# Antibody substitutions at a helical site on a DUF2218 protein

A histidine, flanked in its helix by a serine and a lysine, marks this site on a DUF2218 domain-containing protein from Alphaproteobacteria. Around it lie more histidines, lysines and arginines. The binder is an antibody Fv. Every structure and binding outcome here comes from computation, with no experimental measurement behind it.

Target sequence: MLKQTVTACGAKLACQVDWMGPKTGQMELDMPVSTSTVATAHASKYLQQLCKHWSHKFAVEFTAEHGRVPFSDTAEVTFAADANALHVTLSVAEPSQLERYETVVADHLKRFAFREELHITWNT

Starting design: VH: QVQLVQSGAEVKKPGASVKVSCKAFGYTFTSYDIHWVRQAPGQGLEWVGWIDPEDGETNYAQKFQGRVTMTRDTSISTAYMELSRLRSDDTAVYYCARLTLLGSGLGIWGQGTMVTVSS VL: DIQMTQSPSSVSASVGDRVTIACRASESVSYDLNWYQQRPGKAPQLLIYAADILQSGVPSRFSGSGSGTDFTLTINSLQPEDFATYYCQQDFVAPETFGGGTKLEIK

Modelled complex:
Amino acid sequence: MLKQTVTACGAKLACQVDWMGPKTGQMELDMPVSTSTVATAHASKYLQQLCKHWSHKFAVEFTAEHGRVPFSDTAEVTFAADANALHVTLSVAEPSQLERYETVVADHLKRFAFREELHITWNT
Amino acid sequence: QVQLVQSGAEVKKPGASVKVSCKAFGYTFTSYDIHWVRQAPGQGLEWVGWIDPEDGETNYAQKFQGRVTMTRDTSISTAYMELSRLRSDDTAVYYCARLTLLGSGLGIWGQGTMVTVSS
Amino acid sequence: DIQMTQSPSSVSASVGDRVTIACRASESVSYDLNWYQQRPGKAPQLLIYAADILQSGVPSRFSGSGSGTDFTLTINSLQPEDFATYYCQQDFVAPETFGGGTKLEIK
Repeated sequence: MLKQTVTACGAKLACQVDWMGPKTGQMELDMPVSTSTVATAHASKYLQQLCKHWSHKFAVEFTAEHGRVPFSDTAEVTFAADANALHVTLSVAEPSQLERYETVVADHLKRFAFREELHITWNT
Repeated sequence: QVQLVQSGAEVKKPGASVKVSCKAFGYTFTSYDIHWVRQAPGQGLEWVGWIDPEDGETNYAQKFQGRVTMTRDTSISTAYMELSRLRSDDTAVYYCARLTLLGSGLGIWGQGTMVTVSS
Repeated sequence: DIQMTQSPSSVSASVGDRVTIACRASESVSYDLNWYQQRPGKAPQLLIYAADILQSGVPSRFSGSGSGTDFTLTINSLQPEDFATYYCQQDFVAPETFGGGTKLEIK
């Protein structure tokens, strides 16, 4: 993440990941990433509800199919929704903080999915 | 600097309405929600609700639903909170507040507006 | 609505003491817990957000901990300017409720 973008991301402005942070020719070797594919027929609904909730706290950008929530300079979650699942990618620079953000994302998602039991499993 | 400046103290009779203003300086007004929090004399803090200045969307605590209306005028970077059908237990300091730049939590507060409701 | 219960409601302490203040939520609020300080006649000031992240400019003698339903604010080596009322607040789900406050008084 770029420091300039972080300043703007404290607002409801869109944050462009592509112009931010260290550039590498391949994936970030030191950047912990955790992913989850959450089976649900309501992926777009949960994505939009969750992103709208967090837009009151962070500089979120989202559509019905994609969302990005920058929690800080060094932590963000992205969402992609299709008809059968919500695809979650969590990127956290500090490995010791990864499990905390996994918990934050899962807790908030389950709060909005109160009419069904979601099975959330993280792949690091 | 980033600040929120509120309108002056108000004295009202029961049954009246009050409209408190909150003018924003030093940042893009439409980029942050404005929260309203009140504090009765000698009491704790009570969340009233928020308004999204970009589209005017609001969220009110159930206790105030039907009596509170939050609006904004983006041309003058000002949020408003109107409370109707006032009663004596609405006597409080009313604060507007905004989130911090990089975190959650209300990091920017107005100076508060005392609203006194008495016969 | 999520109820936030603070304890104690007041505490007397001396400069240099270590003070802890507890906040309990009626249901999980994850890490979405903020702490505020309010001096008499002043607006509240944010101390800690997201359970344990110190707001810019806040002295390091303040710290937060906890998640879920049980949270703690700790003040190490109490200073004269720390005598104030402290509030917790959850921002996990609207309405964003506050605790009842803890008044910290000089002994």

Numbering runs sequentially along each chain. Each variant is built on, and compared with, the best design so far, called the template.

## Heavy-chain aspartate 33 to phenylalanine

What happens when this CDR-H1 acid becomes aromatic?

The variant scores far below the template. Heavy-chain Asp33 forms a salt bridge with target Lys12 and lies against target His56, hydrogen bonding to it. Phenylalanine can supply neither polar interaction, which may explain the loss, although the variant has no reliable modelled complex to inspect.

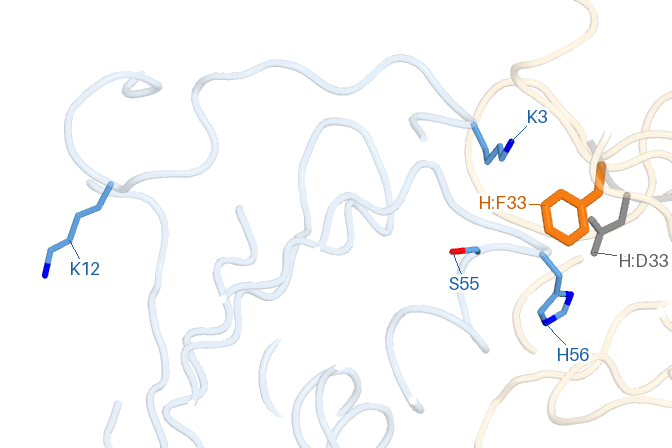
Heavy-chain aspartate 33 to phenylalanine, with the old side chain gray, the new one orange, and target residues including Lys12 and His56 blue. Throughout, dashed lines are the polar contacts of just the one model drawn; the discussion ignores those that don't recur across predictions.

## Heavy-chain tyrosine 32 to valine and aspartate 33 to glutamine, light-chain phenylalanine 92 to aspartate

How does the design respond when CDR-H1 and CDR-L3 change together?

Predicted binding is greatly reduced, and the antibody's placement is uncertain. In the template, heavy-chain Tyr32 only grazes target Lys12, whereas light-chain Phe92 rests against target Asp107, His108 and Arg111. Losing that ring or the charge of heavy-chain Asp33 could be costly, but the effects cannot be separated.

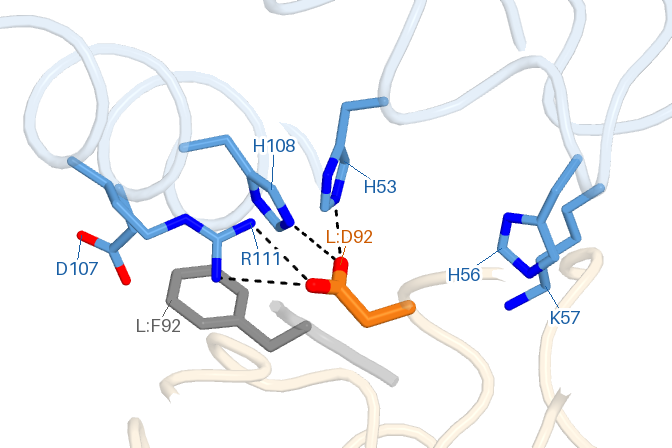
Light-chain phenylalanine 92 to aspartate, with target residues including Asp107, His108 and Arg111.

## Heavy-chain aspartate 33 to glutamate and leucine 101 to lysine, light-chain tyrosine 31 to lysine

What do a longer acid and two new lysines do?

Together they are predicted to be strongly deleterious, and no dependable complex emerges. Light-chain Tyr31 in CDR-L1 covers target Arg100, Thr103 and Val104, so lysine would put positive charge near an arginine. Glutamate may also overreach the partners of heavy-chain Asp33, while heavy-chain Leu101 has no consistent contact to lose. No single substitution can be blamed.

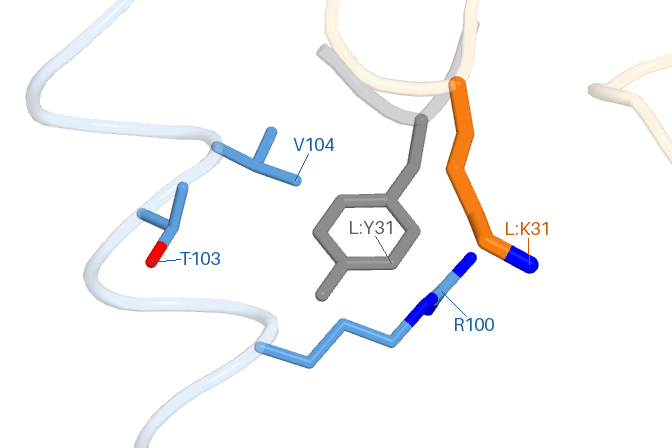
Light-chain tyrosine 31 to lysine, with target Arg100, Thr103 and Val104.

## Light-chain valine 93 to aspartate

How does an acid compare with a small hydrophobic residue in CDR-L3?

It scores above the template. Valine simply touches target Arg111. Aspartate keeps that contact and adds a salt bridge as the pose shifts, so the gain plausibly comes from pairing with the arginine's charge. This variant becomes the template.

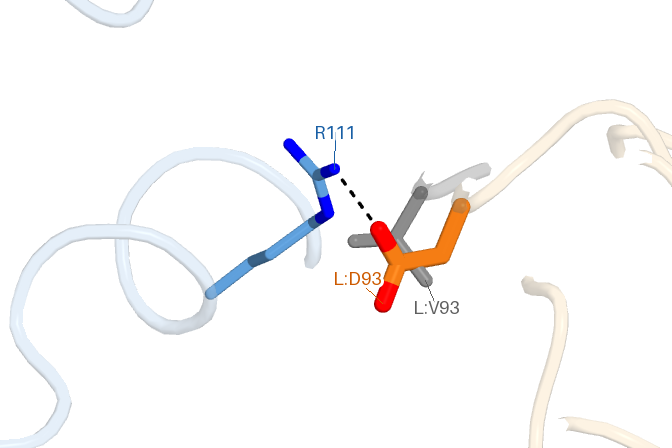
Light-chain valine 93 to aspartate, with target Arg111.

## Heavy-chain aspartate 33 to phenylalanine, with light-chain Asp93 present

What does the ring do in this template?

It is again expected to hurt badly. Here heavy-chain Asp33 lacks its salt bridge to target Lys12 but still touches and hydrogen bonds to target His56. The variant cannot be placed reliably, though the result suggests that more than the salt bridge is at stake.

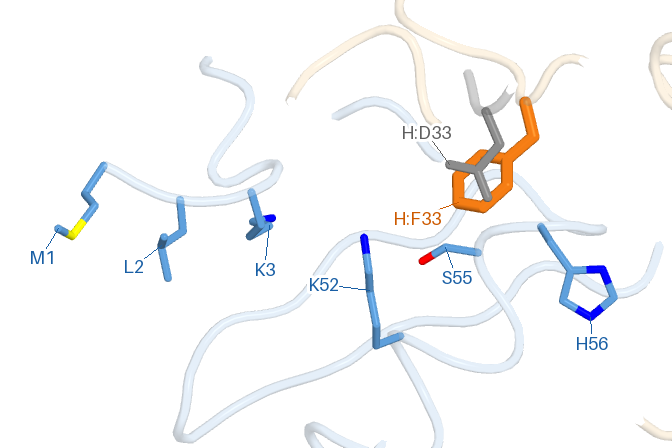
Heavy-chain aspartate 33 to phenylalanine, with target residues including Lys52, Ser55 and His56.

## Heavy-chain leucine 99 to phenylalanine

What follows from enlarging this hydrophobic CDR-H3 residue?

The substitution is computed to be unfavorable. Leucine lies against target Lys57, and phenylalanine reaches target His56 as well. The pose shifts, bringing heavy-chain Leu102 against target Ser72 and heavy-chain Ser104 against target Phe58. These added contacts do not explain the decline, and leucine stays.

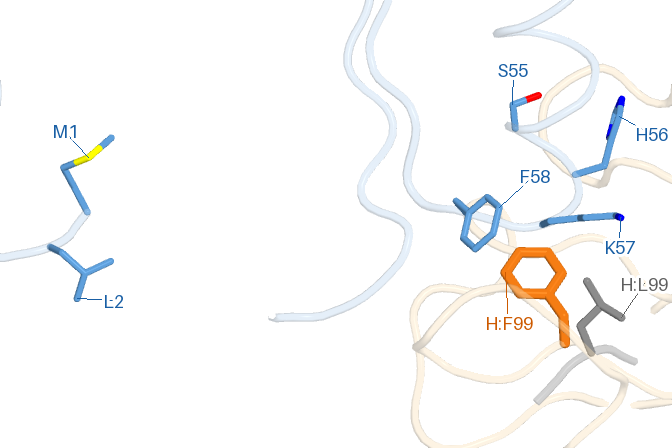
Heavy-chain leucine 99 to phenylalanine, with target residues including His56, Lys57 and Phe58.

## Light-chain aspartate 52 to glutamate

Does the length of this CDR-L2 acid matter?

Predicted binding is reduced with glutamate. Both acids form a salt bridge with target Arg100, and glutamate also leans against it. Accommodating the extra methylene may cause the accompanying shift in pose, but the contacts reveal no clear penalty. Aspartate is retained.

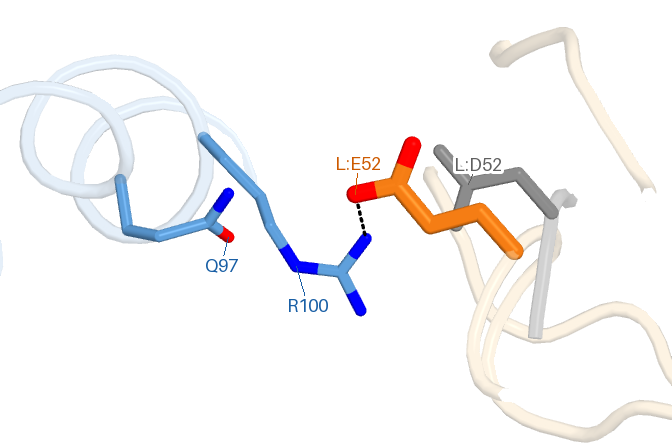
Light-chain aspartate 52 to glutamate, with target Gln97 and Arg100.

## Light-chain isoleucine 53 to glutamate

What about adding an acid at the neighboring position?

This is expected to help, and the variant becomes the template. Neither side chain contacts the target consistently, so the effect appears indirect. In the shifted pose, heavy-chain Leu102 meets target Lys57 and Phe58, and heavy-chain Gly103 forms a backbone-to-backbone hydrogen bond with that lysine, while heavy-chain Leu99 leaves it. Long-range attraction to the basic site may contribute.

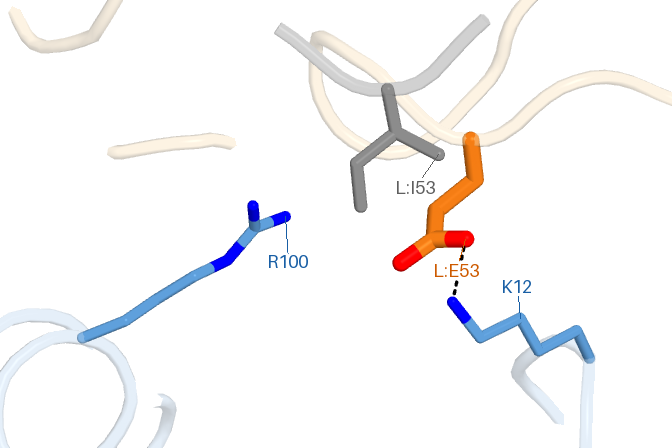
Light-chain isoleucine 53 to glutamate, with target Lys12 and Arg100.

## Heavy-chain leucine 102 to lysine

How does a positive charge fare at this CDR-H3 position?

It is predicted to be beneficial and is carried forward. The pose shifts, yet lysine touches target Lys57 and Phe58 just as leucine does. Its long hydrocarbon stem can stand in for a hydrophobic side chain while its charged tip may reach solvent. The unchanged partners leave the gain itself unexplained.

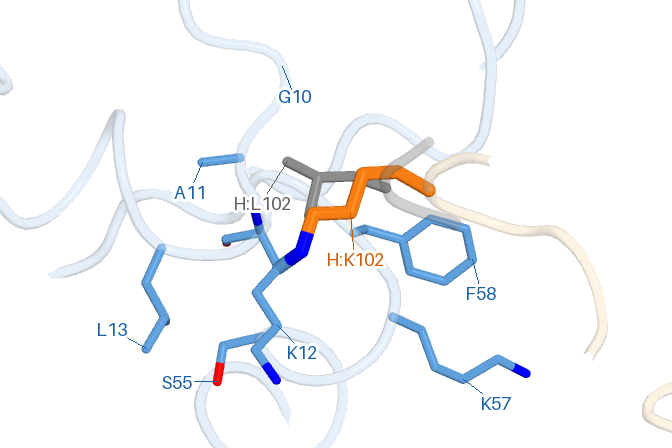
Heavy-chain leucine 102 to lysine, with target residues including Lys57 and Phe58.

## Heavy-chain aspartate 33 to phenylalanine, light-chain glutamate 53 to isoleucine and glutamate 96 to phenylalanine

What happens when three acids become hydrophobic at once?

Predicted binding is improved, and all three substitutions enter the template, restoring light-chain Ile53. Heavy-chain Phe33 gives up the aspartate's salt bridge to target Lys12 and hydrogen bond to target His56, and sits against target Ser55 and His56. In CDR-L3, light-chain Phe96 reaches target His53 and His56, where glutamate has no regular partner. Light-chain position 53 remains without steady contact.

Elsewhere, light-chain Glu27 gains a salt bridge to target Arg111, and light-chain Phe92 gains a backbone hydrogen bond to target His53. Heavy-chain Trp50 and Asp52 lose touch with target His56, as does heavy-chain Lys102 with target Lys57.

Heavy-chain Phe33 alone scores far below earlier templates, so context seems to matter. The new rings may jointly offer target His56 an aromatic environment in place of a polar one. However, the template has also changed, and no substitution can take individual credit.

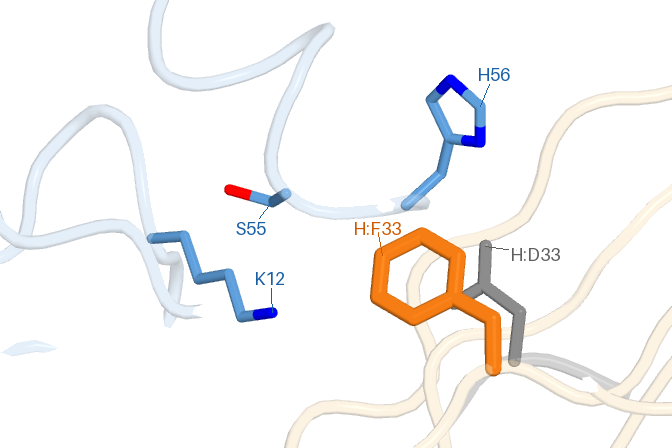
Heavy-chain aspartate 33 to phenylalanine, with target Lys12, Ser55 and His56.

## Light-chain phenylalanine 92 to glutamine

How does a polar amide compare with this CDR-L3 ring?

It is computed to be highly unfavorable. The ring spans target Asp107, His108 and Arg111, and the residue makes a backbone hydrogen bond with target His53. Glutamine merely brushes target His56. As the pose shifts, heavy-chain Lys102 and Gly103 and light-chain Glu27 lose their partners, and new contacts from heavy-chain Tyr32, His35 and Trp50 apparently cannot compensate.

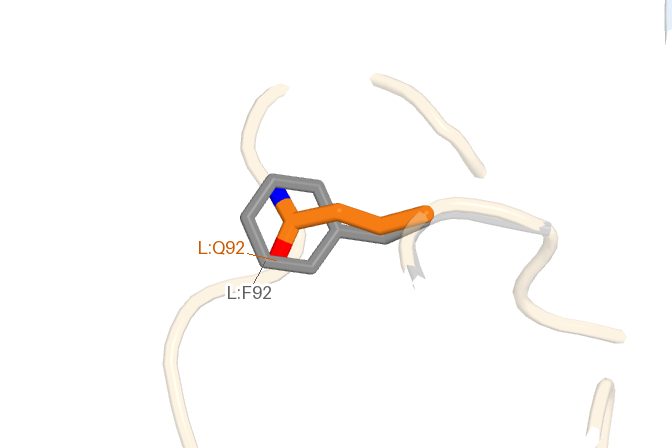
Light-chain phenylalanine 92 to glutamine, with the old binder laid onto the new pose and no target residue near enough to draw.

## Light-chain phenylalanine 92 to alanine

What if the same position is small and nonpolar?

Alanine also scores far below the template. It loses the phenylalanine's contacts and only skims target Lys57, with the antibody in a different pose. This suggests that the ring's broad surface helps hold the orientation, which a methyl group cannot do.

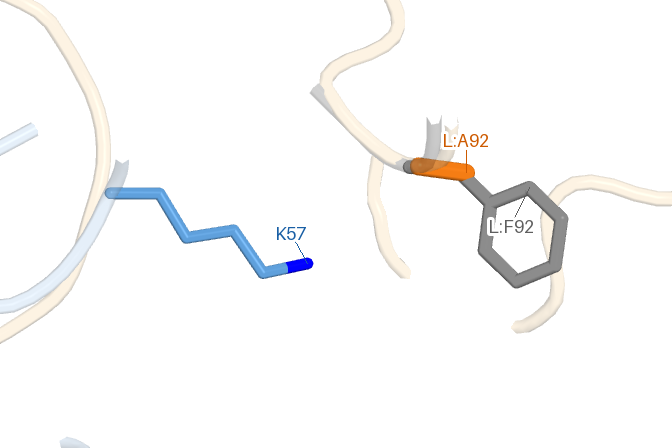
Light-chain phenylalanine 92 to alanine, with target Lys57 and the old binder laid onto the new pose.

## Heavy-chain glutamate 57 to valine

What is the effect of removing this CDR-H2 charge?

Predicted binding is essentially unchanged, so the template stands. Glutamate forms a salt bridge with target Lys52, while valine makes no lasting contact. That bridge may contribute little overall, as is common when water competes for both charges.

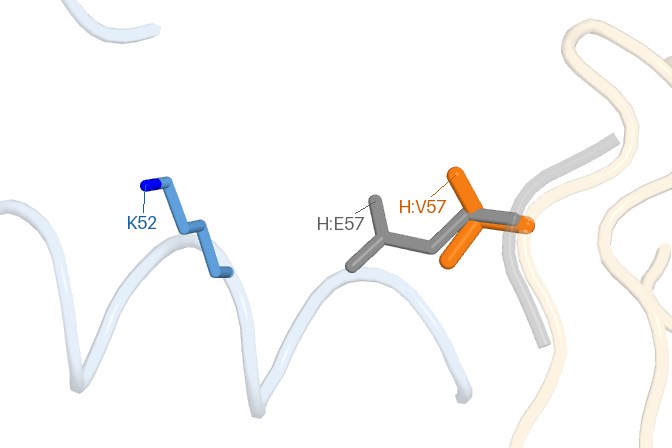
Heavy-chain glutamate 57 to valine, with target Lys52.

## Heavy-chain phenylalanine 33 to serine and aspartate 55 to serine, light-chain phenylalanine 92 to lysine

How do two serines and a lysine perform together?

They are expected to hurt severely, and the modelled complex is unreliable. Heavy-chain Asp55 has no steady partner in this template, but both rings do. Serine removes aromatic surface beside target Ser55 and His56, and lysine replaces the ring near target Arg111 with a potentially repulsive charge. The other substitutions of light-chain Phe92 make its loss a likely contributor.

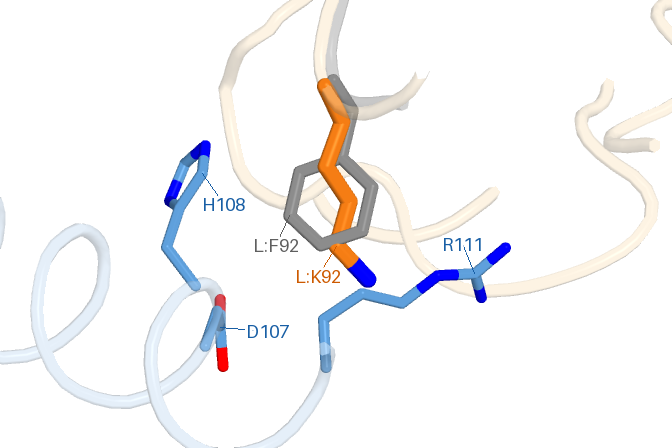
Light-chain phenylalanine 92 to lysine, with the variant laid onto the template's pose beside target Asp107, His108 and Arg111.

## Light-chain glutamate 27 to tyrosine

How does an aromatic residue compare with this CDR-L1 acid?

The exchange is predicted to be roughly neutral and is not carried forward. Tyrosine lies against target Arg111 in place of the glutamate's salt bridge, and light-chain Ile2 also comes into contact with that arginine. The added packing may offset the lost charge pair.

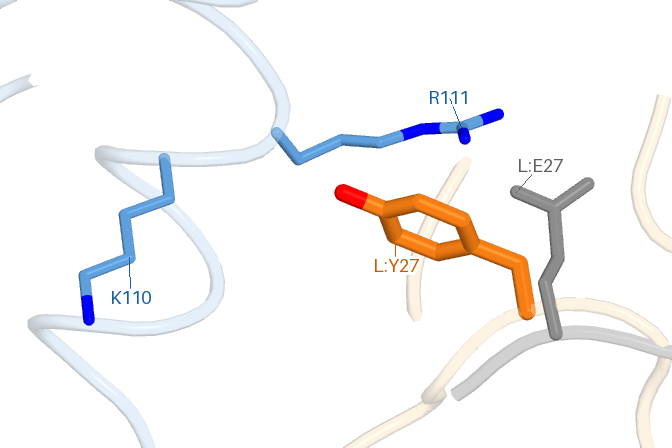
Light-chain glutamate 27 to tyrosine, with target Lys110 and Arg111.

## What the predictions favor for this target

The best design scores far above the start and has a confidently predicted interface. It carries heavy-chain aspartate 33 to phenylalanine and leucine 102 to lysine, with light-chain valine 93 to aspartate and glutamate 96 to phenylalanine.

Final design: VH: QVQLVQSGAEVKKPGASVKVSCKAFGYTFTSYFIHWVRQAPGQGLEWVGWIDPEDGETNYAQKFQGRVTMTRDTSISTAYMELSRLRSDDTAVYYCARLTLKGSGLGIWGQGTMVTVSS VL: DIQMTQSPSSVSASVGDRVTIACRASESVSYDLNWYQQRPGKAPQLLIYAADILQSGVPSRFSGSGSGTDFTLTINSLQPEDFATYYCQQDFDAPFTFGGGTKLEIK

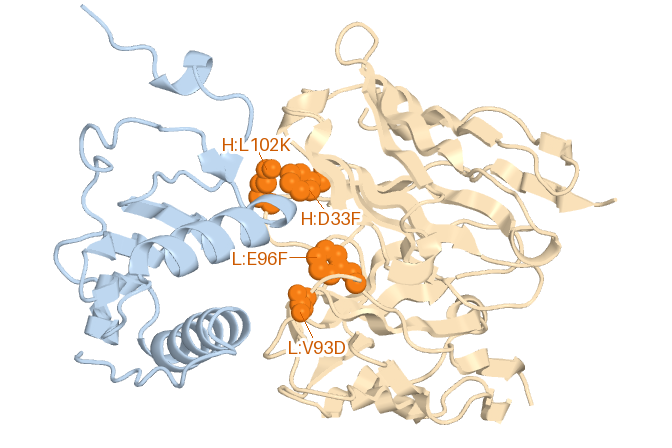
The final complex, with the target pale blue, the binder pale orange and side chains that differ from the start as orange spheres.

The predictions favor aromatic rings against the target's histidines. Light-chain Phe92, beside target Asp107, His108 and Arg111, has the clearest support. Heavy-chain Phe33 and light-chain Phe96 share target His56 and are supported only as part of a combination.

Around these rings, short acids are favored opposite the arginines: light-chain Asp93 for target Arg111 and light-chain Asp52 for target Arg100. Along target Lys57 and Phe58, the preference is for leucine at heavy-chain position 99 and lysine at 102. Light-chain Asp91 also pairs with target Lys57, though it is never varied. Heavy-chain position 57 tolerates valine and light-chain position 27 tolerates tyrosine, so some salt bridges appear dispensable.

The predictions argue against small or polar residues at light-chain position 92, a longer acid at light-chain position 52, phenylalanine at heavy-chain position 99, and introducing heavy-chain Phe33 by itself.